A minibinder against a Bacillota methyltransferase

The binder covered a mostly helical surface of a methyltransferase from Bacillota, where nonpolar side chains lay among charged and polar ones, bordered by short loops. The target sequence may represent a single domain of the protein. All structures and outcomes described here were computed, and none was tested by experiment.

Target sequence: MEKLITVLMECIEAGGDGERAAKETREWINQGTNPMNIINNAILHLMDDIGERFSRLDLFLPDLVSAAEVAKGVKDEVAIVLKERNIVTEKIGTIVMGKVKGDVHDIGKNIVATLLEVNGFDVVDLGNDVDPYLFIETARKEKAELIGMSSLLTTSMLYMKETIEGLEGLGLHGNIKVIVGGGPVSHDWAMSIGADGYSADANDAVSACMELLNKGGSNYEK

Starting binder sequence: SRERLRELAEEIERFLENARYPSEKEKEALEVVLYLAKEAARDPDLGFTVRDAAKVFLFVLIR

A model of the two together, with the target as the first chain:
């Protein structure tokens, strides 16, 4: 995959050669590369590399447009192949997320939801002021692997505990993992209420969700 | 950093004012990133960075 990423970077440097990017993608697939690996690994790695270069002022907005043309050439070619082979596209996991009951602040939630989508999650965003039962019922309905809850208000944090207790009472907590976050939420408190994960910020939330999905967290000793 | 996100937001605003866009997708991506960068600049504890903004921009363009 690293060699494909190198070629895609060359296509970006050439001013956004999406047609070359598509041809290279087809060649790699024809040589046995799994087309889902190109979406789930190569594109995400490319986006990560571009993000780093942009943050270091090595790239600027016009370069991002060029990068997007290349990435779109790759994505569109993969989509053609998936359709030709009758392969169903899959997300890496489904998370039901929201701000708990009594909390109407949505800025951090929107950022977390967006970053989760960037990283291949299917996000079911319940918005703000979400009752514990709605988290649980939606997660059942969507067959979600994760519930993500956040609060900016100390008084609203009790509903996180109520949601976890509800999952336990229904025998669902083993199948549905819970991650909690928000300014007043601490790691120790999260663990004390039975949460499976904790996040201090938006990037921590993405990392924690990835860890919880990966074989039920058994691959990460912590 | 907060300052870096503010600078990015200003750059995007200038870009939107002075550029022709080949697609509605490019405009959408710039507007999404502008919104997130401005909100994150107001609250650095969110942990949203310029690196993340670039990745969101790419994501919106290719979805």
């Amino acid at each position: 995959m690293e060699k494909l990423i190198t070629v895609l970077m060359e296509c970006i440097e050439a001013g956004g050669d999406g047609e070359r990017a598509a041809k290279e993608t087809r060649e790699w697939i024809n040589q046995g590369t799994n087309p889902m690996n190109i979406i789930n690994n190569a594109i995400l790695h490319l986006m990560d590399d571009i993000g780093e270069r942009f943050s270091r002022l090595d790239l600027f907005l016009p370069d991002l447009v060029s990068a997007a043309e290349v990435a779109k050439g790759v994505k569109d070619e993969v989509a053609i192949v998936l359709k030709e082979r009758n392969i169903v596209t899959e997300k890496i996991g489904t998370i039901v997320m929201g701000k708990v009951k009594g909390d109407v602040h949505d800025i951090g939630k929107n950022i977390v939801a967006t970053l989760l989508e960037v990283n291949g999650f299917d996000v079911v965003d319940l918005g703000n002021d979400v009752d514990p039962y709605l988290f649980i019922e939606t997660a059942r309905k969507e067959k979600a692997e994760l519930i993500g809850m956040s609060s900016l208000l100390t008084t609203s944090m009790l509903y996180m505990k109520e949601t976890i207790e509800g999952l336990e009472g229904l025998g669902l907590h083993g199948n549905i993992k819970v991650i909690v976050g928000g300014g007043p939420v601490s790691h120790d408190w999260a663990m004390s209420i039975g949460a499976d994960g904790y996040s201090a910020d938006a990037n921590d939330a993405v990392s924690a969700c990835m860890e919880l999905l990966n074989k039920g967290g058994s691959n990460y000793e912590k | 950093s907060r300052e870096r996100l503010r600078e990015l937001a200003e750059e995007i605003e200038r870009f939107l004012e002075n550029a022709r866009y080949p697609s509605e997708k490019e405009k959408e991506a710039l507007e999404v990133v502008l919104y997130l960068a401005k909100e994150a600049a107001r609250d650095p504890d969110l942990g949203f960075t310029v690196r993340d903004a670039a990745k969101v921009f790419l994501f919106v363009l290719i979805r």

The binder had 63 residues and three helices, the third of which lay along the target. Each variant was made from the best design so far and compared with it. All edits refer to binder positions.

1. The D52N variant was predicted to have much lower affinity. Binder Asp52, in helix 3, had rested against target Leu115 and hydrogen-bonded to target Asn203. With asparagine, no reliable binding arrangement was found. The two side chains are similar in shape, so the loss of charge, or the exchange of an acceptor oxygen for a donor group, may have been responsible. The edit was dropped.

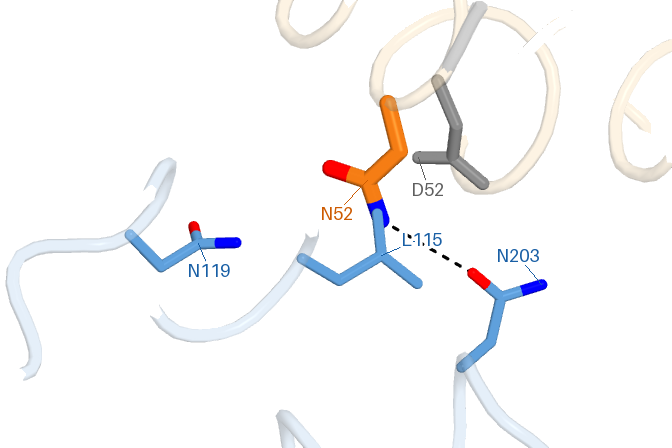
D52N is shown with the old side chain in gray, the new one in orange and target Leu115, Asn119 and Asn203 in blue. The close-ups each come from a single predicted structure, whose polar contacts are dashed; only those that persist from model to model count as bonds in the text.

2. The binder was changed by I62S, with no net effect on predicted binding. Near the end of helix 3, binder Ile62 had touched target Ala68, Ala71 and Lys72, and its backbone had hydrogen-bonded to target Lys75. Serine retained these neighbors and also hydrogen-bonded to Lys75. A large nonpolar side chain therefore seemed unnecessary at this edge of the site. The starting design remained the best design so far.

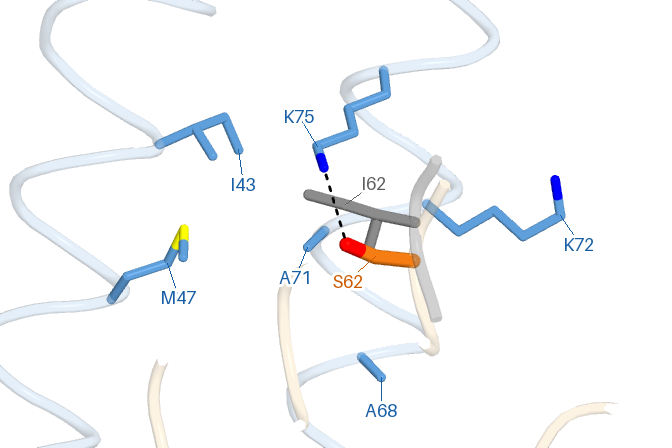
I62S is shown with target Ala68, Ala71, Lys72 and Lys75.

3. The predicted effect of E26L, E39R, R51V and F57L together was much weaker binding. In binder helix 2, Glu26 had touched target Val65, and Glu39 had touched target Ile107. In helix 3, Arg51 had formed a salt bridge with target Asp48, and Phe57 had lain against target Leu64 and Val65. The variant could not be placed reliably. Valine cannot form that salt bridge and leucine offers less surface than phenylalanine, but no single edit could be blamed. None was kept.

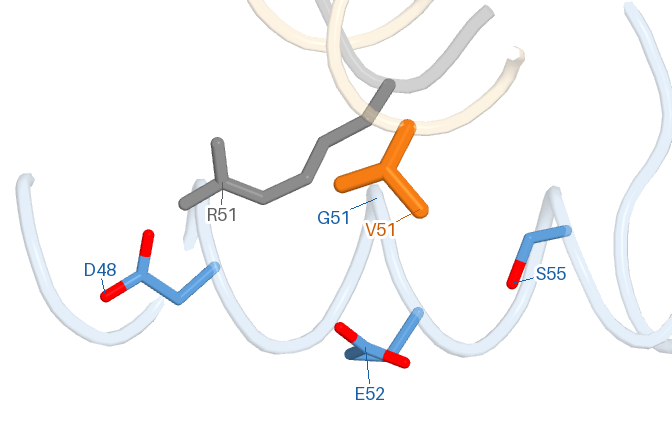
R51V is shown with target Asp48, Gly51, Glu52 and Ser55.

4. For F57V, the computed effect on affinity was strongly detrimental. The ring of binder Phe57 had covered target Leu64 and Val65, and with valine the complex had no well-defined arrangement. Valine is short and branches close to the backbone, so it probably could not span this nonpolar patch and may also have destabilized helix 3. Phenylalanine was retained.

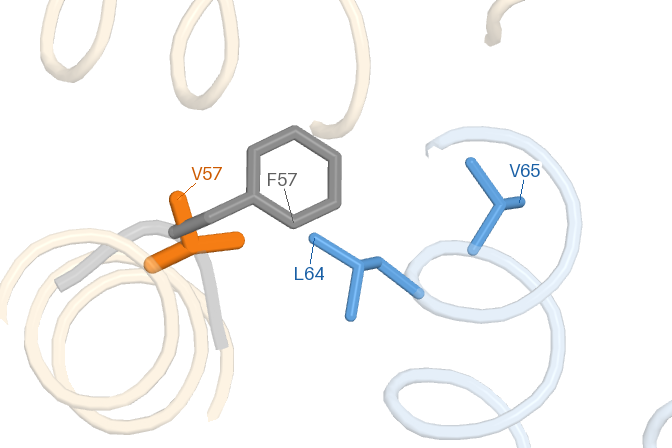
F57V is shown beside target Leu64 and Val65, with the variant laid onto the earlier design's pose.

5. The Y35Q variant was predicted to be neutral for affinity. Binder Tyr35, in helix 2, had only grazed target Asn110. Glutamine made no lasting contact with the target, while neighboring binder Leu36 came to touch Asn110. The aromatic ring apparently contributed little at this peripheral position. The edit was not carried forward.

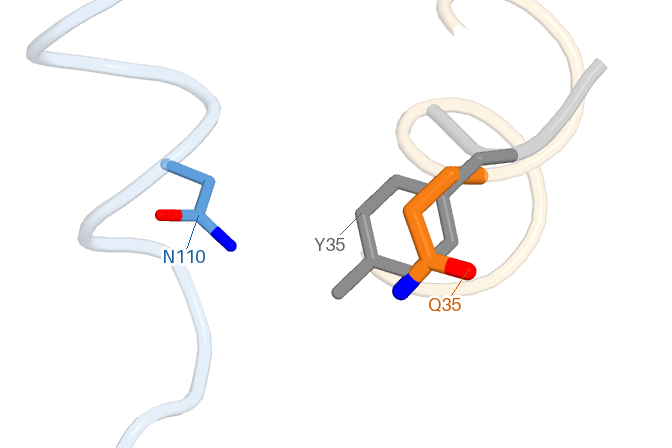
Y35Q is shown with target Asn110.

6. When the binder was changed by R4K, F15K, E39A and F57L, severe impairment of binding was predicted. Binder Arg4, in helix 1, had hydrogen-bonded to the backbone of target Ser55 and touched target Leu57. Binder Glu39 and Phe57 had made the contacts described above, whereas Phe15 had no persistent target partner. No dependable complex was obtained. Shrinking position 57 was a plausible cause given variant 4, although a lysine replacing Phe15 might also have disturbed the binder's fold. The set was discarded.

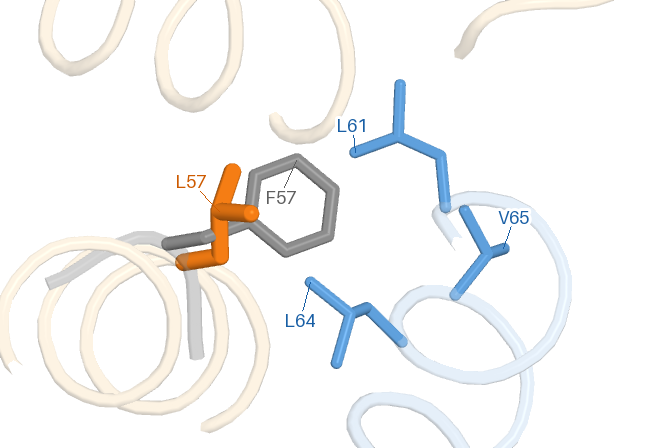
F57L is shown beside target Leu61, Leu64 and Val65, with the variant superimposed on the earlier design's pose.

7. With E11D, E26A, G47F and V50I, binding was expected to become much weaker. Binder Glu11 and Glu26 had touched target Leu61 and Val65, respectively. Binder Gly47, in the loop before helix 3, had hydrogen-bonded through its backbone to target Asn203, and binder Val50 had sat against target Phe54 and Ser55. The variant's position on the target was unresolved. A bulky ring may have distorted the loop, or isoleucine may have crowded position 50, but these possibilities were not separated. The edits were dropped.

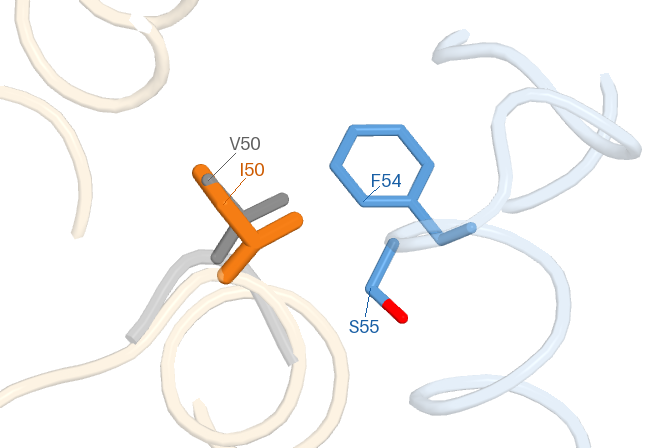
V50I is shown beside target Phe54 and Ser55, with the variant laid onto the earlier design's pose.

8. The effect of F48I on modelled affinity was detrimental. Binder Phe48, in the same loop, had lain against target Ile111 and Leu115, and isoleucine still reached both. Elsewhere, binder Arg4 lost its hydrogen bond to target Ser55, binder Leu36 left target Thr114, and binder Leu46 left target Gly108. The broader ring may have helped to seat the surrounding structure, so that nonpolar character alone was insufficient. Phenylalanine stayed.

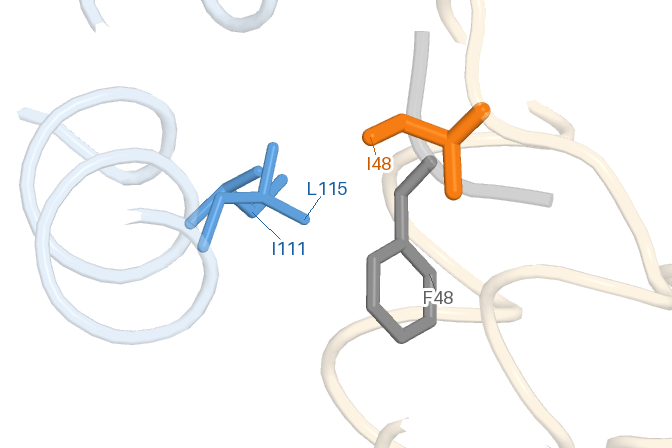
F48I is shown with target Ile111 and Leu115.

9. The variant combining R4E, E26D, F48E and F59A was predicted to lose much of its affinity. Binder Phe48 and Phe59 had covered target Ile111 and Leu115, and target Glu117 and Val118, respectively. Binder Arg4 had donated a hydrogen bond to the backbone of target Ser55, and binder Glu26 had touched target Val65. No credible placement emerged. The edits removed both rings, put a charge where nonpolar packing had been and eliminated the donor side chain, any of which could have contributed. None was retained.

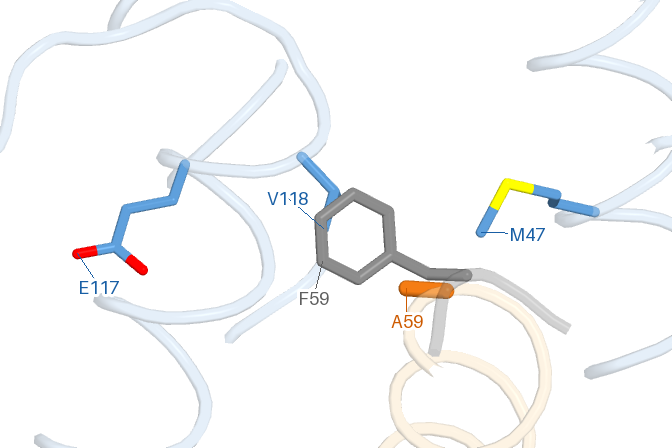
F59A is shown with target Met47, Glu117 and Val118.

10. Changing the binder by L8A led to a large impairment of computed binding. Binder Leu8, in helix 1, had reached target Phe54, whereas alanine made no consistent target contact. Binder Glu11 also lost target Leu61, which binder Phe57 now touched. Leucine probably sealed the nonpolar surface around target Phe54 and may have braced the binder's own helices. The edit was rejected.

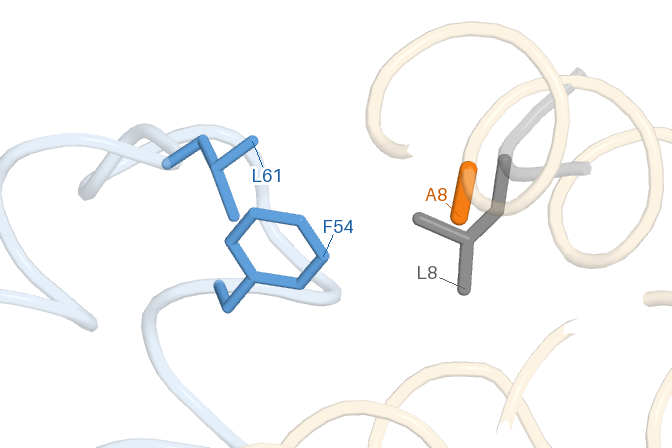
L8A is shown with target Phe54 and Leu61.

11. The expected effect of E11D was neither stronger nor weaker binding. Binder Glu11, in helix 1, had touched target Leu61, and the shorter aspartate no longer did so consistently. This contact between an acidic and a nonpolar side chain seemed dispensable, suggesting that E11D alone had not caused the result of variant 7. The starting design remained the best design so far.

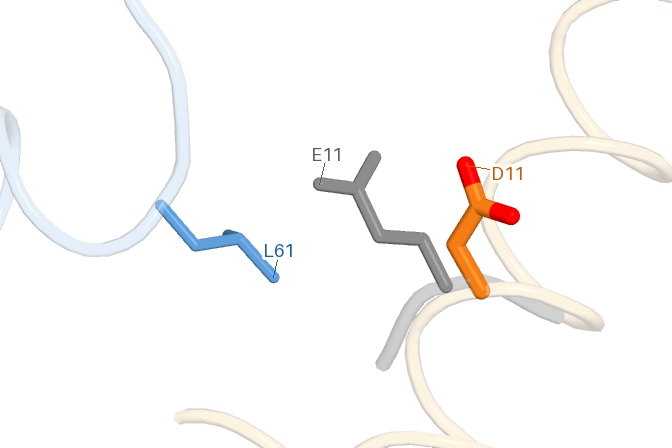
E11D is shown with target Leu61.

12. For R51K, the predicted effect on affinity was beneficial. Binder Arg51 had formed a salt bridge with target Asp48 and lain against target Gly51 and Glu52. Lysine kept those contacts and extended the salt bridging to target Glu52, although binder residue 62 lost contact with target Lys72. The compact, flexible lysine tip apparently fitted better between the acidic side chains. This variant became the best design so far.

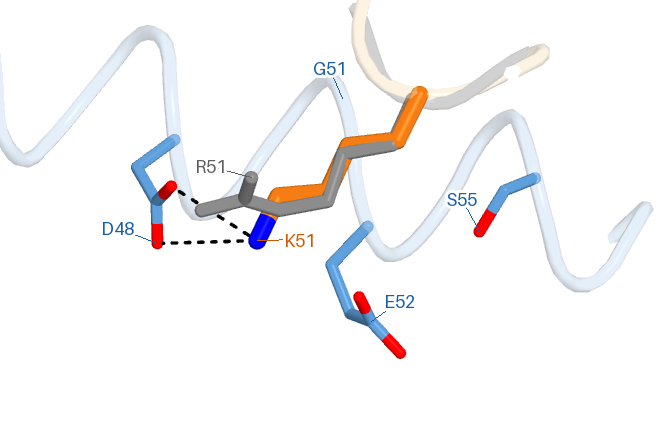
R51K is shown with target Asp48, Gly51, Glu52 and Ser55.

13. The L30Y variant was computed to leave affinity essentially unchanged. In the design carrying Lys51, binder Leu30 of helix 2 touched target Leu61, and tyrosine did the same. There appeared to be room for a ring, but it found no new partner. The edit was not kept.

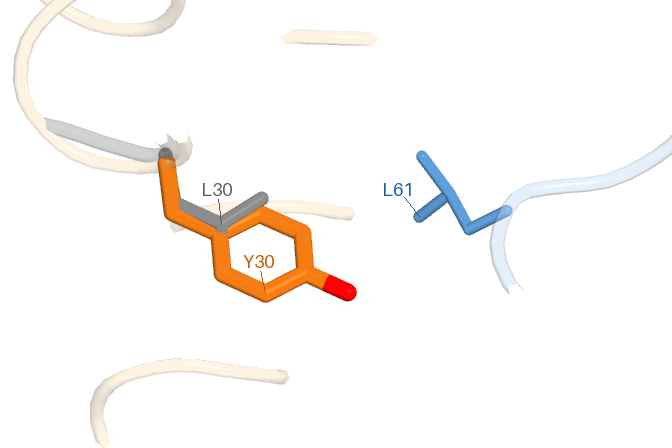
L30Y is shown with target Leu61.

14. The binder, now carrying Lys51, was changed by D52N, and impaired binding was predicted. This time the complex remained defined. Like aspartate, binder Asn52 touched target Leu115 and hydrogen-bonded to target Asn203, but the backbone of binder Gly47 lost its bond to Asn203. Together with variant 1, this suggested that the carboxylate supported the local hydrogen-bond network better than an amide. Aspartate was retained.

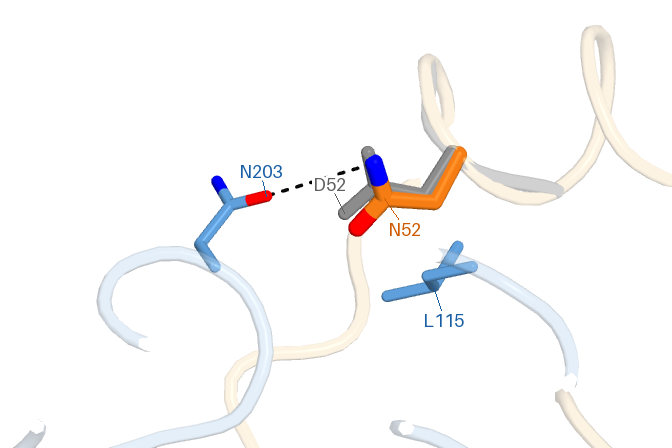
D52N is shown with target Leu115 and Asn203.

15. The predicted effect of A19E, Y35M, L58I and I62S together was stronger binding. Binder position 19, in a loop, had no regular target contact before or after. Binder Tyr35 had hydrogen-bonded to target Asn110 in the design carrying Lys51, whereas methionine only brushed it. Binder Ile58 occupied the same nonpolar site as leucine, among target Met47, Ile50, Leu64, Ala67 and Ala68. Binder Ser62 regained contact with target Lys72 and hydrogen-bonded to target Lys75. Elsewhere, binder Glu39 gained hydrogen bonds to target Asn110 and the backbone of target Gly108, while binder Glu26 left target Val65. The new polar contacts may explain the gain, but no edit could be credited individually, and I62S alone had been neutral earlier. All four were carried into the new best design so far.

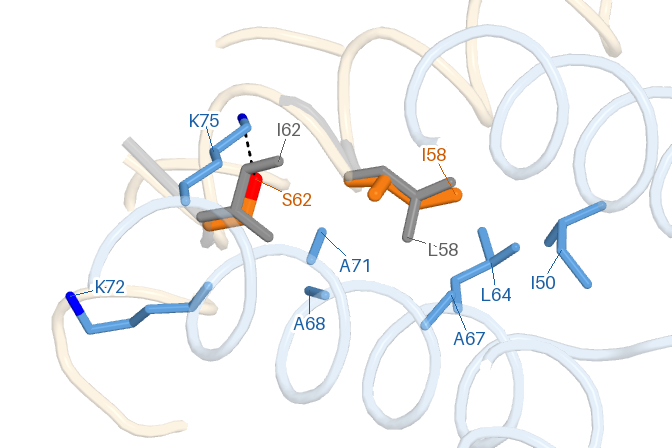
L58I and I62S are shown with target Ile50, Leu64, Ala67, Ala68, Ala71, Lys72 and Lys75.

16. For F48A, K55I, V56L and F57L together, the expected effect on affinity was strongly detrimental. Binder Ala48 no longer reached target Ile111 or Leu115. Binder Ile55 still touched target Met47 but lacked the salt bridge that lysine had made with target Asp48. Binder Leu56 added target Ile111 to the existing contact with Thr114, while binder Leu57 kept target Leu64 but lost Leu61 and Val65. The binder shifted on the target, and its Glu39 lost the bond to the backbone of target Gly108. New nonpolar contacts apparently did not offset these losses, though individual contributions were not resolved. The edits were discarded.

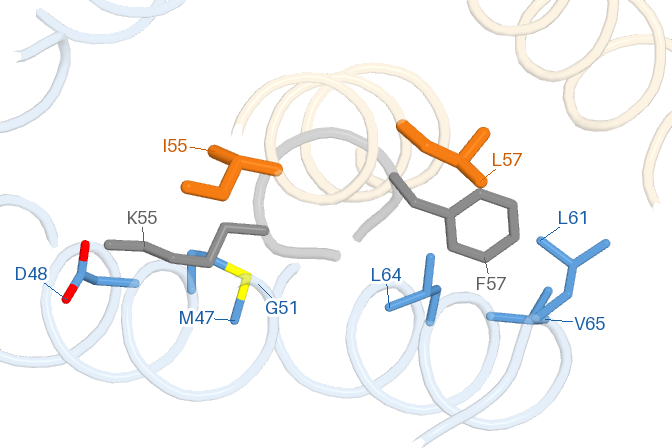
K55I and F57L are shown with target Met47, Asp48, Gly51, Leu61, Leu64 and Val65.

The best design overall was variant 15, which differed from the start by A19E, Y35M, R51K, L58I and I62S. It had a confidently modelled interface and was predicted to bind better than the starting design.

Final binder sequence: SRERLRELAEEIERFLENERYPSEKEKEALEVVLMLAKEAARDPDLGFTVKDAAKVFIFVLSR

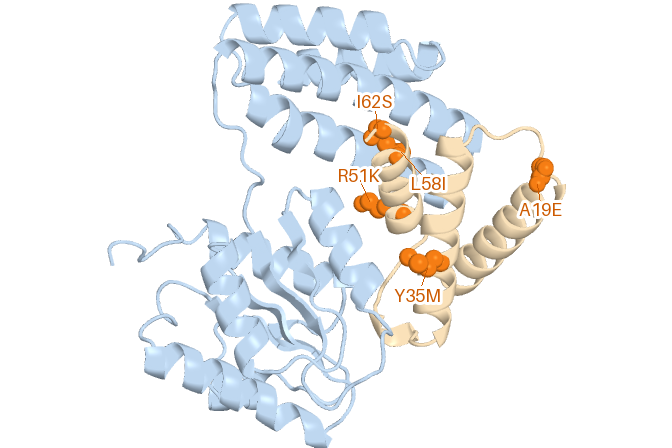
The final complex is shown with the target in pale blue, the binder in pale orange and the side chains that differ from the start as orange spheres.

The predictions favored an interface carried by helix 3 and the loop before it, supported by helices 1 and 2. Large nonpolar binder side chains were preferred: Phe57 over target Leu61, Leu64 and Val65, Phe48 against target Ile111 and Leu115, and Leu8 against target Phe54. Leucine or isoleucine at binder position 58 filled the site near target Met47 and Ile50. Binder Phe59 covered target Val118, although it was never changed alone.

Among polar contacts, the predictions favored binder Lys51 between target Asp48 and Glu52, and binder Asp52 beside target Asn203. The salt bridge from binder Lys55 and the hydrogen bonds from binder Glu39 and Gly47 were present in the best design, but their value was not isolated. Binder positions 11, 30, 35 and 62 tolerated the substitutions tried. The changes most clearly disfavored were smaller side chains at binder positions 8, 48 and 57, and an amide in place of the carboxylate at position 52.